Substitutions at a nanobody interface with a TfoX domain-containing protein

The surface covered by the nanobody is a short helical stretch and the adjoining loop of a TfoX domain-containing protein from Actinomycetes. It presents nonpolar side chains next to polar and acidic ones. All structures and binding outcomes here are computational, predicted rather than measured.

Target sequence, possibly a single domain of the protein: MAFDAELAERVRDVLGPRAGLAEKRMFSGLAFLLDGNMVCAVMSRGLMLRVGPDAYPTAIIQDGVSPFEMRGRAMNGWVLVDPAAVAGTDALIDWLDQGVRFAGGLPPGGTAKKKASRRTARGAAS

Starting nanobody (VHH) sequence: QVQLVESGGGLVQAGGSLRLSCAASGSTSSILLMGWYRQAPGKQRELVAAISKSGKTAYADSVKGRFTLSRDNAKNTVYLQMNSLKPEDTAVYYCNVLSNQEYWGQGTQVTVSS

In silico complex, binder last:
Amino acid sequence: MAFDAELAERVRDVLGPRAGLAEKRMFSGLAFLLDGNMVCAVMSRGLMLRVGPDAYPTAIIQDGVSPFEMRGRAMNGWVLVDPAAVAGTDALIDWLDQGVRFAGGLPPGGTAKKKASRRTARGAAS
Amino acid sequence: QVQLVESGGGLVQAGGSLRLSCAASGSTSSILLMGWYRQAPGKQRELVAAISKSGKTAYADSVKGRFTLSRDNAKNTVYLQMNSLKPEDTAVYYCNVLSNQEYWGQGTQVTVSS
């Protein structure tokens, strides 16, 4: 199905120079992954964004932000950000930075990267 | 810029109550969220409660039903009413304001003795 191609290009411009970044076409949008972990997906309804369980309670009470739902169920740690809430470049950057920060703290994901990561040192903090 | 003034911490017996306040001044029209986080020794800072510009609230599960966050729009002040306090609530409580950037208070100690 269609997704907002103009928003997708804006997201690509903000995220694009990062090592480990990949794009994947999905049924309902265009996903952006960091080391196999989804950061966000551009959809027709706006920006689906992974903020994680710690940030989720405060993210979903902001204006223009709602729980992302699948089959009528909210997915903890995932929000849908209305197009109007990311119309400004600074707002888009701030939201995407939050998603990158969360995804960057995860172990390498499944489908985008299949690597034995036994020697991948977890940072002590982050 | 935003300046924060916190008050209301202290020592209280288990089962007791305290009320924290945080007044914001300066560029307050851009504030998106106001709220409280807490940090106990050796633990990570955690959300306690937050309130949005439109009045929507979020609470940590551990405080739901016991703590109430409210906002005085005229004074740009939030109040955290803490009832039925437990020793596990002992922590430094930080006022937090989100606008174009994040602002933190200096913290106020809350100590709940058994």
């Amino acid at each position: 199905m269609a997704f907002d191609a103009e928003l997708a290009e804006r997201v690509r411009d903000v995220l694009g120079p990062r090592a480990g970044l990949a794009e994947k076409r999905m049924f309902s949008g265009l996903a952006f992954l960091l080391d196999g972990n989804m950061v966000c997906a551009v959809m027709s309804r706006g920006l689906m964004l992974r903020v994680g369980p710690d940030a989720y309670p405060t993210a979903i009470i902001q204006d223009g932000v709602s729980p992302f739902e699948m089959r009528g169920r909210a997915m903890n740690g995932w929000v849908l950000v209305d197009p109007a809430a990311v119309a400004g470049t600074d707002a888009l950057i701030d939201w995407l930075d939050q998603g990158v920060r969360f995804a960057g703290g995860l172990p390498p994901g499944g489908t985008a990267k299949k690597k034995a990561s036994r020697r991948t040192a977890r940072g002590a903090a982050s | 810029q935003v300046q924060l003034v916190e008050s209301g911490g202290g020592l209280v017996q288990a089962g007791g109550s305290l009320r924290l306040s945080c007044a914001a001044s300066g560029s307050t029209s851009s504030i998106l969220l106001m709220g409280w986080y807490r940090q106990a020794p050796g633990k990570q800072r955690e959300l306690v409660a937050a309130i949005s510009k439109s009045g929507k609230t979020a609470y940590a599960d551990s405080v739901k039903g016991r703590f109430t966050l409210s906002r005085d729009n005229a004074k740009n002040t939030v109040y955290l009413q803490m009832n039925s306090l437990k020793p596990e609530d002992t922590a430094v409580y930080y006022c937090n304001v989100l606008s174009n950037q994040e602002y933190w208070g200096q913290g106020t100690q809350v100590t709940v003795s058994s």

Residues are numbered sequentially along each chain, not by an antibody scheme. In the starting model, the target helix contributes P57, T58 and I61, and the loop contributes Q62 and D63. Binder L33 in CDR1 rests against target T58, I61 and Q62, while framework L47 meets P57 and T58. In CDR2, A58 lies against P57 and I61, K56 leans on I61, and S54 forms a hydrogen bond with D63. All substitutions are in the binder, and each design is built on and compared with the current lead, initially the starting sequence.

1. The first design is L33R+L98I. Binder L33 lies across target T58, I61 and Q62, whereas L98 in CDR3 only grazes Q62. The pair is strongly disfavored by the calculation. No reliable binding pose emerges, so new contacts cannot be described. A long, charged arginine may be hard to accommodate in place of leucine, but the two substitutions cannot be separated here. The starting sequence remains the lead.

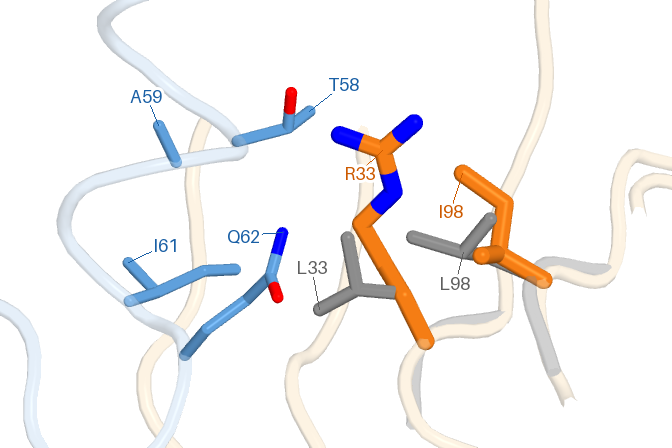
L33R+L98I superimposed on the earlier pose near target T58, A59, I61 and Q62, with old side chains in gray, new ones in orange and target residues in blue. In every panel, a dashed line is a polar contact in that particular model; some don't hold up in repeat predictions, and the text doesn't count them.

2. A58V enlarges a CDR2 side chain that touches target P57 and I61. Predicted affinity increases. Valine keeps both partners, although binder L47 loses its contact with P57. The two added methyl groups probably fill the space beside the proline ring and the isoleucine more completely, burying more nonpolar surface. A58V is carried forward in the current lead.

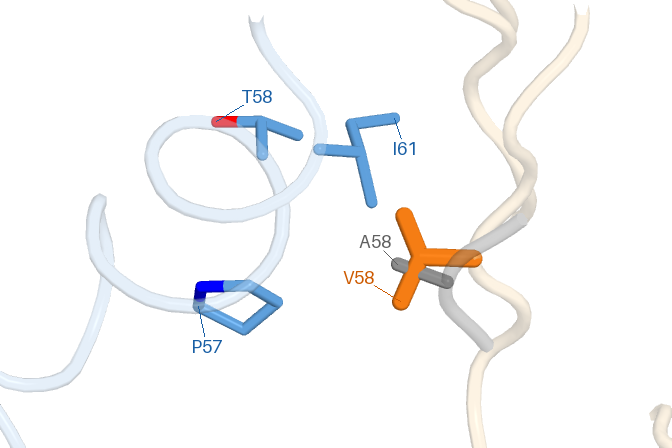
A58V with target P57, T58 and I61.

3. S99K places a long, basic side chain in CDR3, where serine has only a glancing contact with target D94. The design scores about level with the lead and is not retained. K99 makes no persistent contact with the target. Although lysine could in principle pair with aspartate, it seems to remain in solvent, where its charge contributes little.

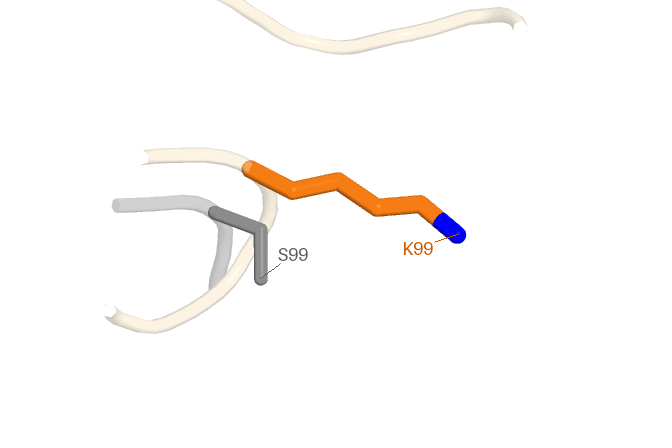
S99K, with no target residue near enough to be drawn.

4. S52P alters a CDR2 serine that lies against target I61 and forms a hydrogen bond with its backbone. The design comes out far behind in the prediction, and the model cannot place it on the target with confidence. Proline has no hydrogen-bond donor, and its ring restricts the binder backbone. Either the lost bond or a distortion of CDR2 could be responsible.

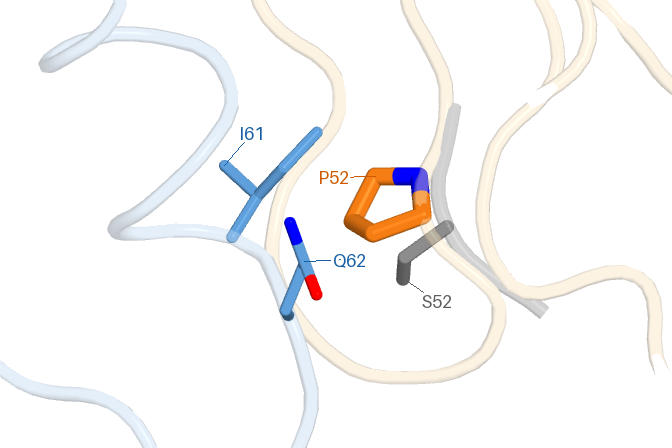
S52P overlaid on the earlier pose, with target I61 and Q62.

5. V58L lengthens the binder side chain seated against target P57 and I61. This substitution is expected to reduce affinity. Leucine keeps those partners and also reaches T58, but binder L47 loses its contact with T58, and S52 no longer nestles against I61. The larger residue appears to make its extra contact at the expense of its neighbors, suggesting that valine already fills the available space. The lead keeps V58.

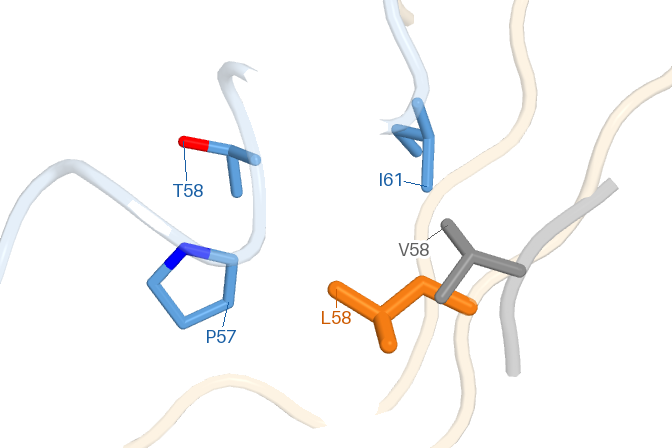
V58L with target P57, T58 and I61.

6. K56I exchanges the CDR2 lysine that leans on target I61 for a branched, nonpolar residue. The design scores far below the lead and has no well-defined pose. Isoleucine might seem a natural partner for I61, but lysine combines a flexible hydrocarbon stem with a charged tip that suits a polar edge, here near target D63. The loss of reach, flexibility or charge could each explain the result.

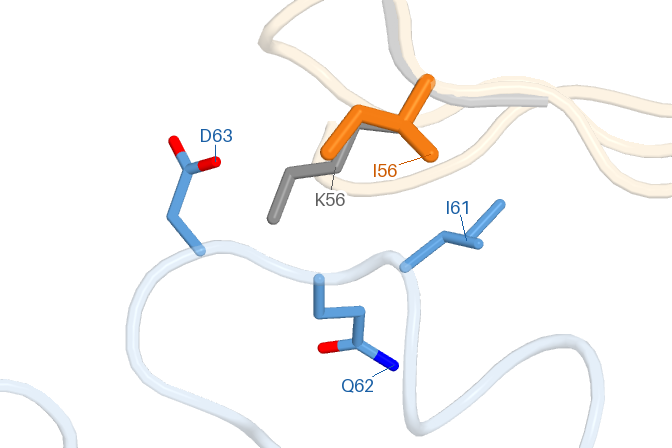
K56I mapped onto the earlier pose, with target I61, Q62 and D63.

7. L33R is now made alone, on the lead containing V58, replacing the leucine that spans target T58, I61 and Q62. It is disfavored by the calculation. Arginine forms hydrogen bonds with T58 and Q62 and stays against T58, which binder V58 now also touches, but position 33 loses its contact with I61. The new bonds apparently do not repay the cost of confining a large, charged group at this site. Because the background differs from that of design 1, the comparison does not isolate the effect of L98I.

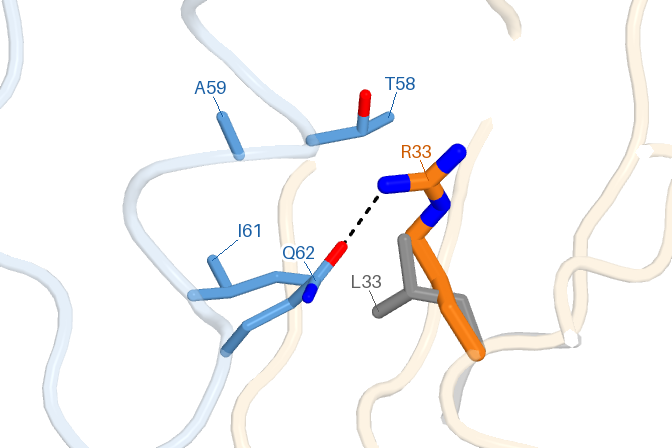
L33R with target T58, A59, I61 and Q62.

8. L33F puts an aromatic ring in place of the same leucine, facing target T58, I61 and Q62. Predicted affinity decreases sharply, and no trustworthy complex is obtained. Since phenylalanine is also hydrophobic, nonpolar character alone seems insufficient. Its broad, rigid ring is probably too bulky for the space between CDR1 and the end of the target helix.

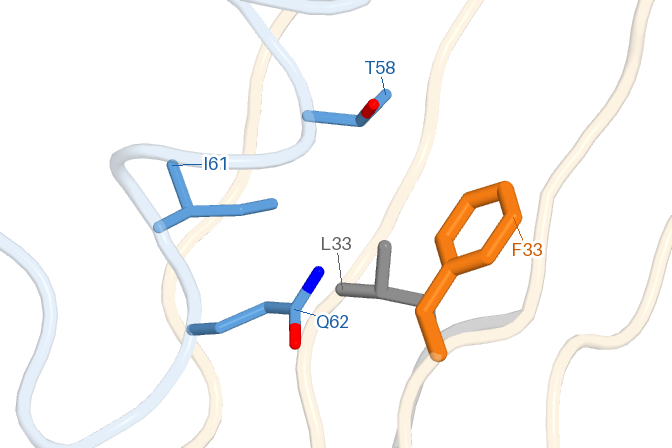
L33F superimposed on the earlier pose, with target T58, I61 and Q62.

9. L33M+V58I changes the binder residues covering target T58, I61 and Q62 in CDR1, and P57 and I61 in CDR2. The design comes out far behind in the prediction, without a dependable pose. Methionine reaches farther than leucine, and isoleucine is a carbon larger than valine, so crowding around I61 is plausible. Neither substitution is tested alone, and the loss cannot be assigned to one of them.

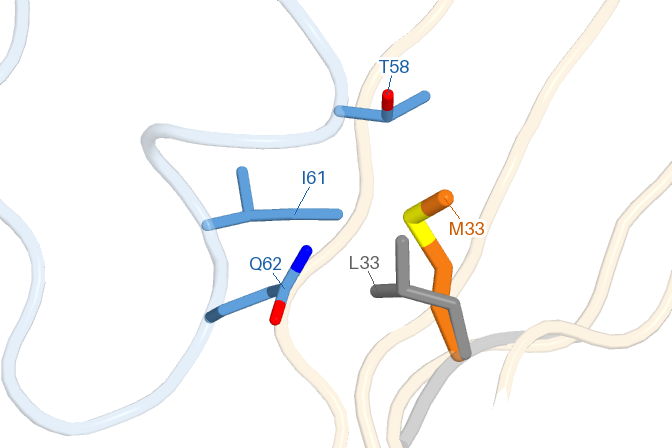
L33M, from the L33M+V58I design, overlaid on the earlier pose with target T58, I61 and Q62.

10. S99N introduces an amide at the CDR3 position that just brushes target D94. Predicted affinity is essentially unchanged, and the lead stays as it is. Asparagine makes the same marginal contact as serine. Together with S99K, this suggests that position 99 is too peripheral for these polar exchanges to matter.

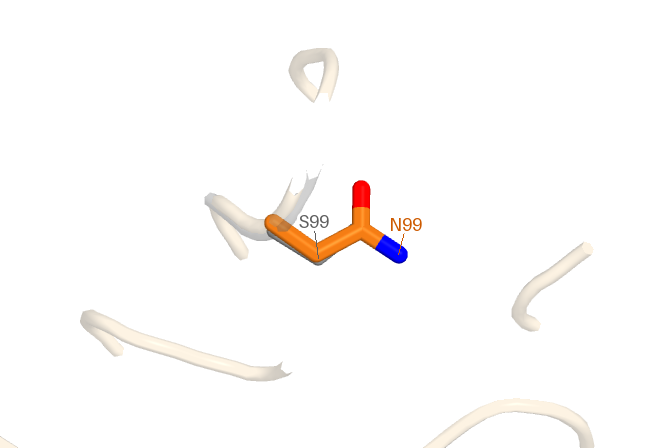
S99N, with no target residue within drawing distance.

11. K56M replaces the lysine beside target I61 with an unbranched, uncharged side chain. The calculation strongly disfavors it and finds no convincing placement of the binder. Methionine retains much of the length and flexibility of lysine, so branching alone is unlikely to explain the earlier K56I result. Both substitutions remove the positive, hydrogen-bonding tip, which is probably what matters, although the lead shows no salt bridge from K56.

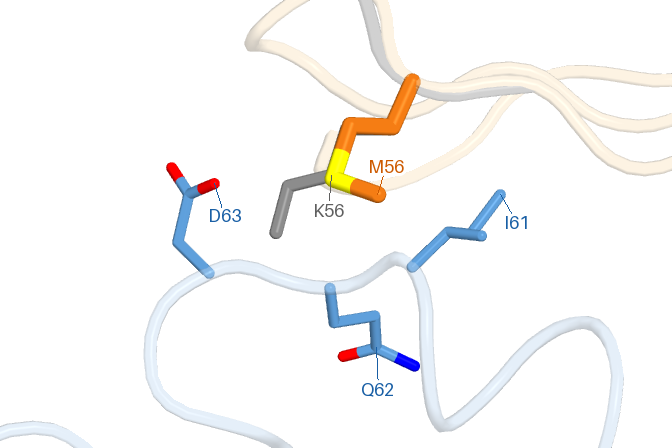
K56M placed on the earlier pose, with target I61, Q62 and D63.

12. A50V adds bulk to a CDR2 alanine that lightly touches target T58 and I61. The design scores far below the lead, and its pose is unresolved. The same exchange is favored at position 58, but a light contact need not imply spare room. Valine at position 50 may collide with the target helix or displace neighboring binder side chains.

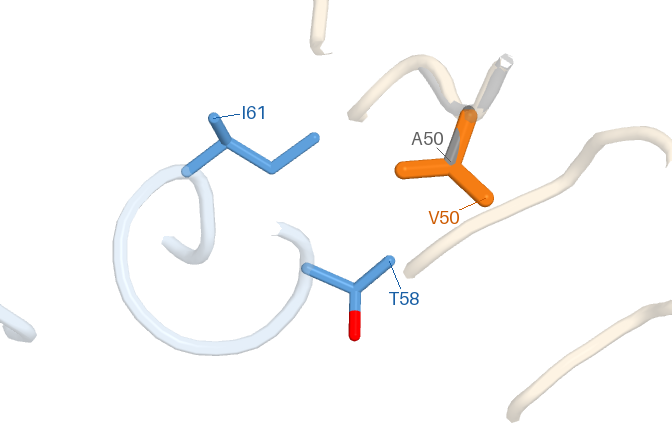
A50V mapped onto the earlier pose, with target T58 and I61.

13. L33V shortens the CDR1 side chain that contacts target T58, I61 and Q62. The substitution is expected to enhance affinity. Valine keeps I61 and Q62 and gives up T58, while binder L47 regains its contact with P57. A compact nonpolar residue may allow the binder to settle more closely on the helix, consistent with the poorer predictions for arginine and phenylalanine. The current lead now carries L33V+A58V.

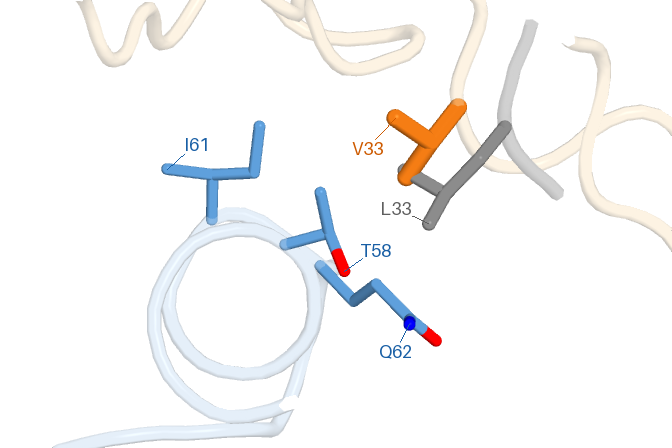
L33V with target T58, I61 and Q62.

14. S52G+K56R alters two CDR2 residues that rest against target I61, with the serine also hydrogen-bonded to its backbone. The design comes out roughly even in the prediction and is not carried forward. G52 only skims I61 and lacks the serine's bond. R56 stays against I61 and forms hydrogen bonds with the backbone of target I60, Q62 and V65. Gains from arginine may offset losses from glycine, or both changes may be nearly neutral. The result fits a preference for a basic residue at position 56 and suggests that the serine is dispensable in this combination.

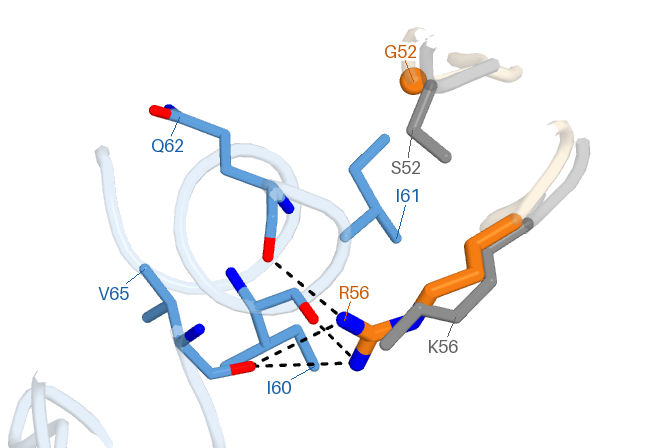
S52G+K56R with target I60, I61, Q62 and V65.

15. V33A+S52N trims the valine touching target I61 and Q62 and enlarges the serine bonded to the I61 backbone. Predicted affinity decreases greatly, and the complex cannot be modelled reliably. Alanine may leave a gap in the nonpolar contact, while asparagine may be too large for the close approach that serine makes. Either change, or both, could account for the loss.

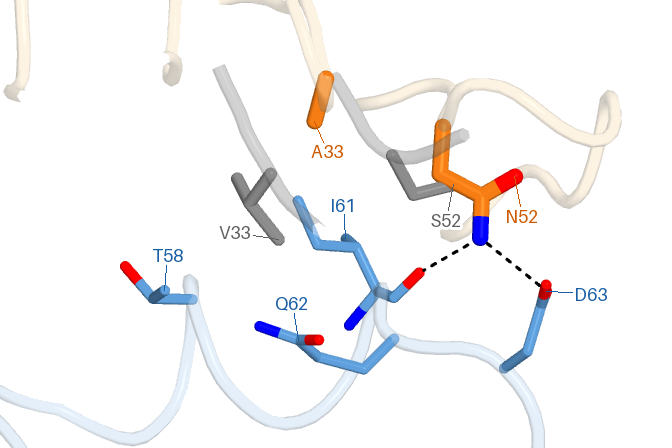
V33A+S52N superimposed on the earlier pose, with target T58, I61, Q62 and D63.

16. L32Y+L98I replaces a CDR1 leucine that lies against target Q62 and a CDR3 leucine that only grazes it. The design scores above the lead and takes its place. Y32 rests against target D94, on another helix, and forms a hydrogen bond with it. I98 lightly touches T58, and binder V33 loses its contact with I61. Tyrosine has the reach and the hydroxyl group to engage an aspartate, which makes it the more likely source of the gain, but no design isolates either substitution.

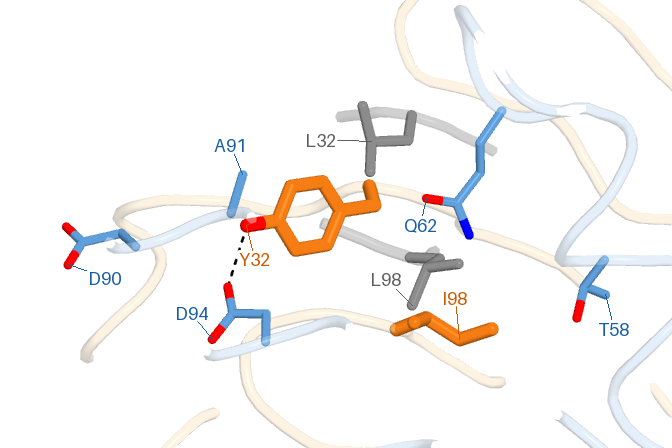
L32Y+L98I with target T58, Q62, D90, A91 and D94.

The best design overall is L32Y+L33V+A58V+L98I. It scores far above the starting nanobody in the calculation, although its interface is predicted with only moderate confidence.

Final sequence: QVQLVESGGGLVQAGGSLRLSCAASGSTSSIYVMGWYRQAPGKQRELVAAISKSGKTVYADSVKGRFTLSRDNAKNTVYLQMNSLKPEDTAVYYCNVISNQEYWGQGTQVTVSS

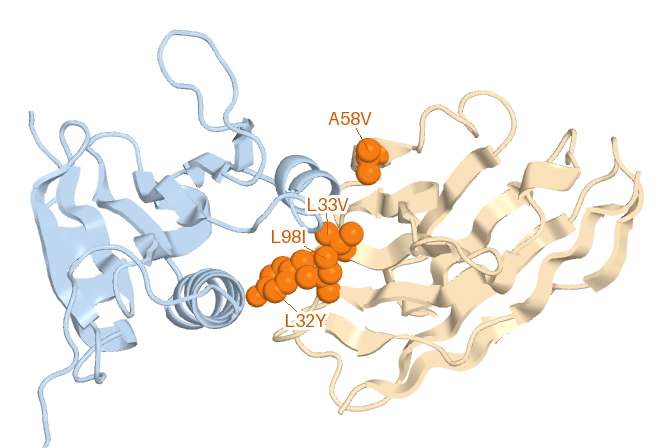
The final complex, with the target in pale blue, the binder in pale orange and side chains that differ from the start as orange spheres.

The predictions favor a binder that covers the target helix with closely fitted nonpolar side chains and meets the surrounding polar groups with hydrogen bonds. In the final model, binder V58 covers target P57 and I61, L47 covers P57 and T58, and V33 meets T58 and Q62. Valine is the preferred residue among those tried at both 33 and 58, and position 50 favors alanine over valine. Along the polar margin, S52 bonds to the I61 backbone, S54 to D63 and Y32 to D94, the last gained together with L98I. Position 56 favors a long, basic side chain beside I61, either lysine or, at least alongside G52, arginine. The polar exchanges at position 99 offer no predicted benefit. The calculations argue against bulky or charged residues at 33, leucine at 58, proline at 52 and nonpolar replacements at 56, and they caution that added contacts need not raise predicted affinity when they cost existing ones.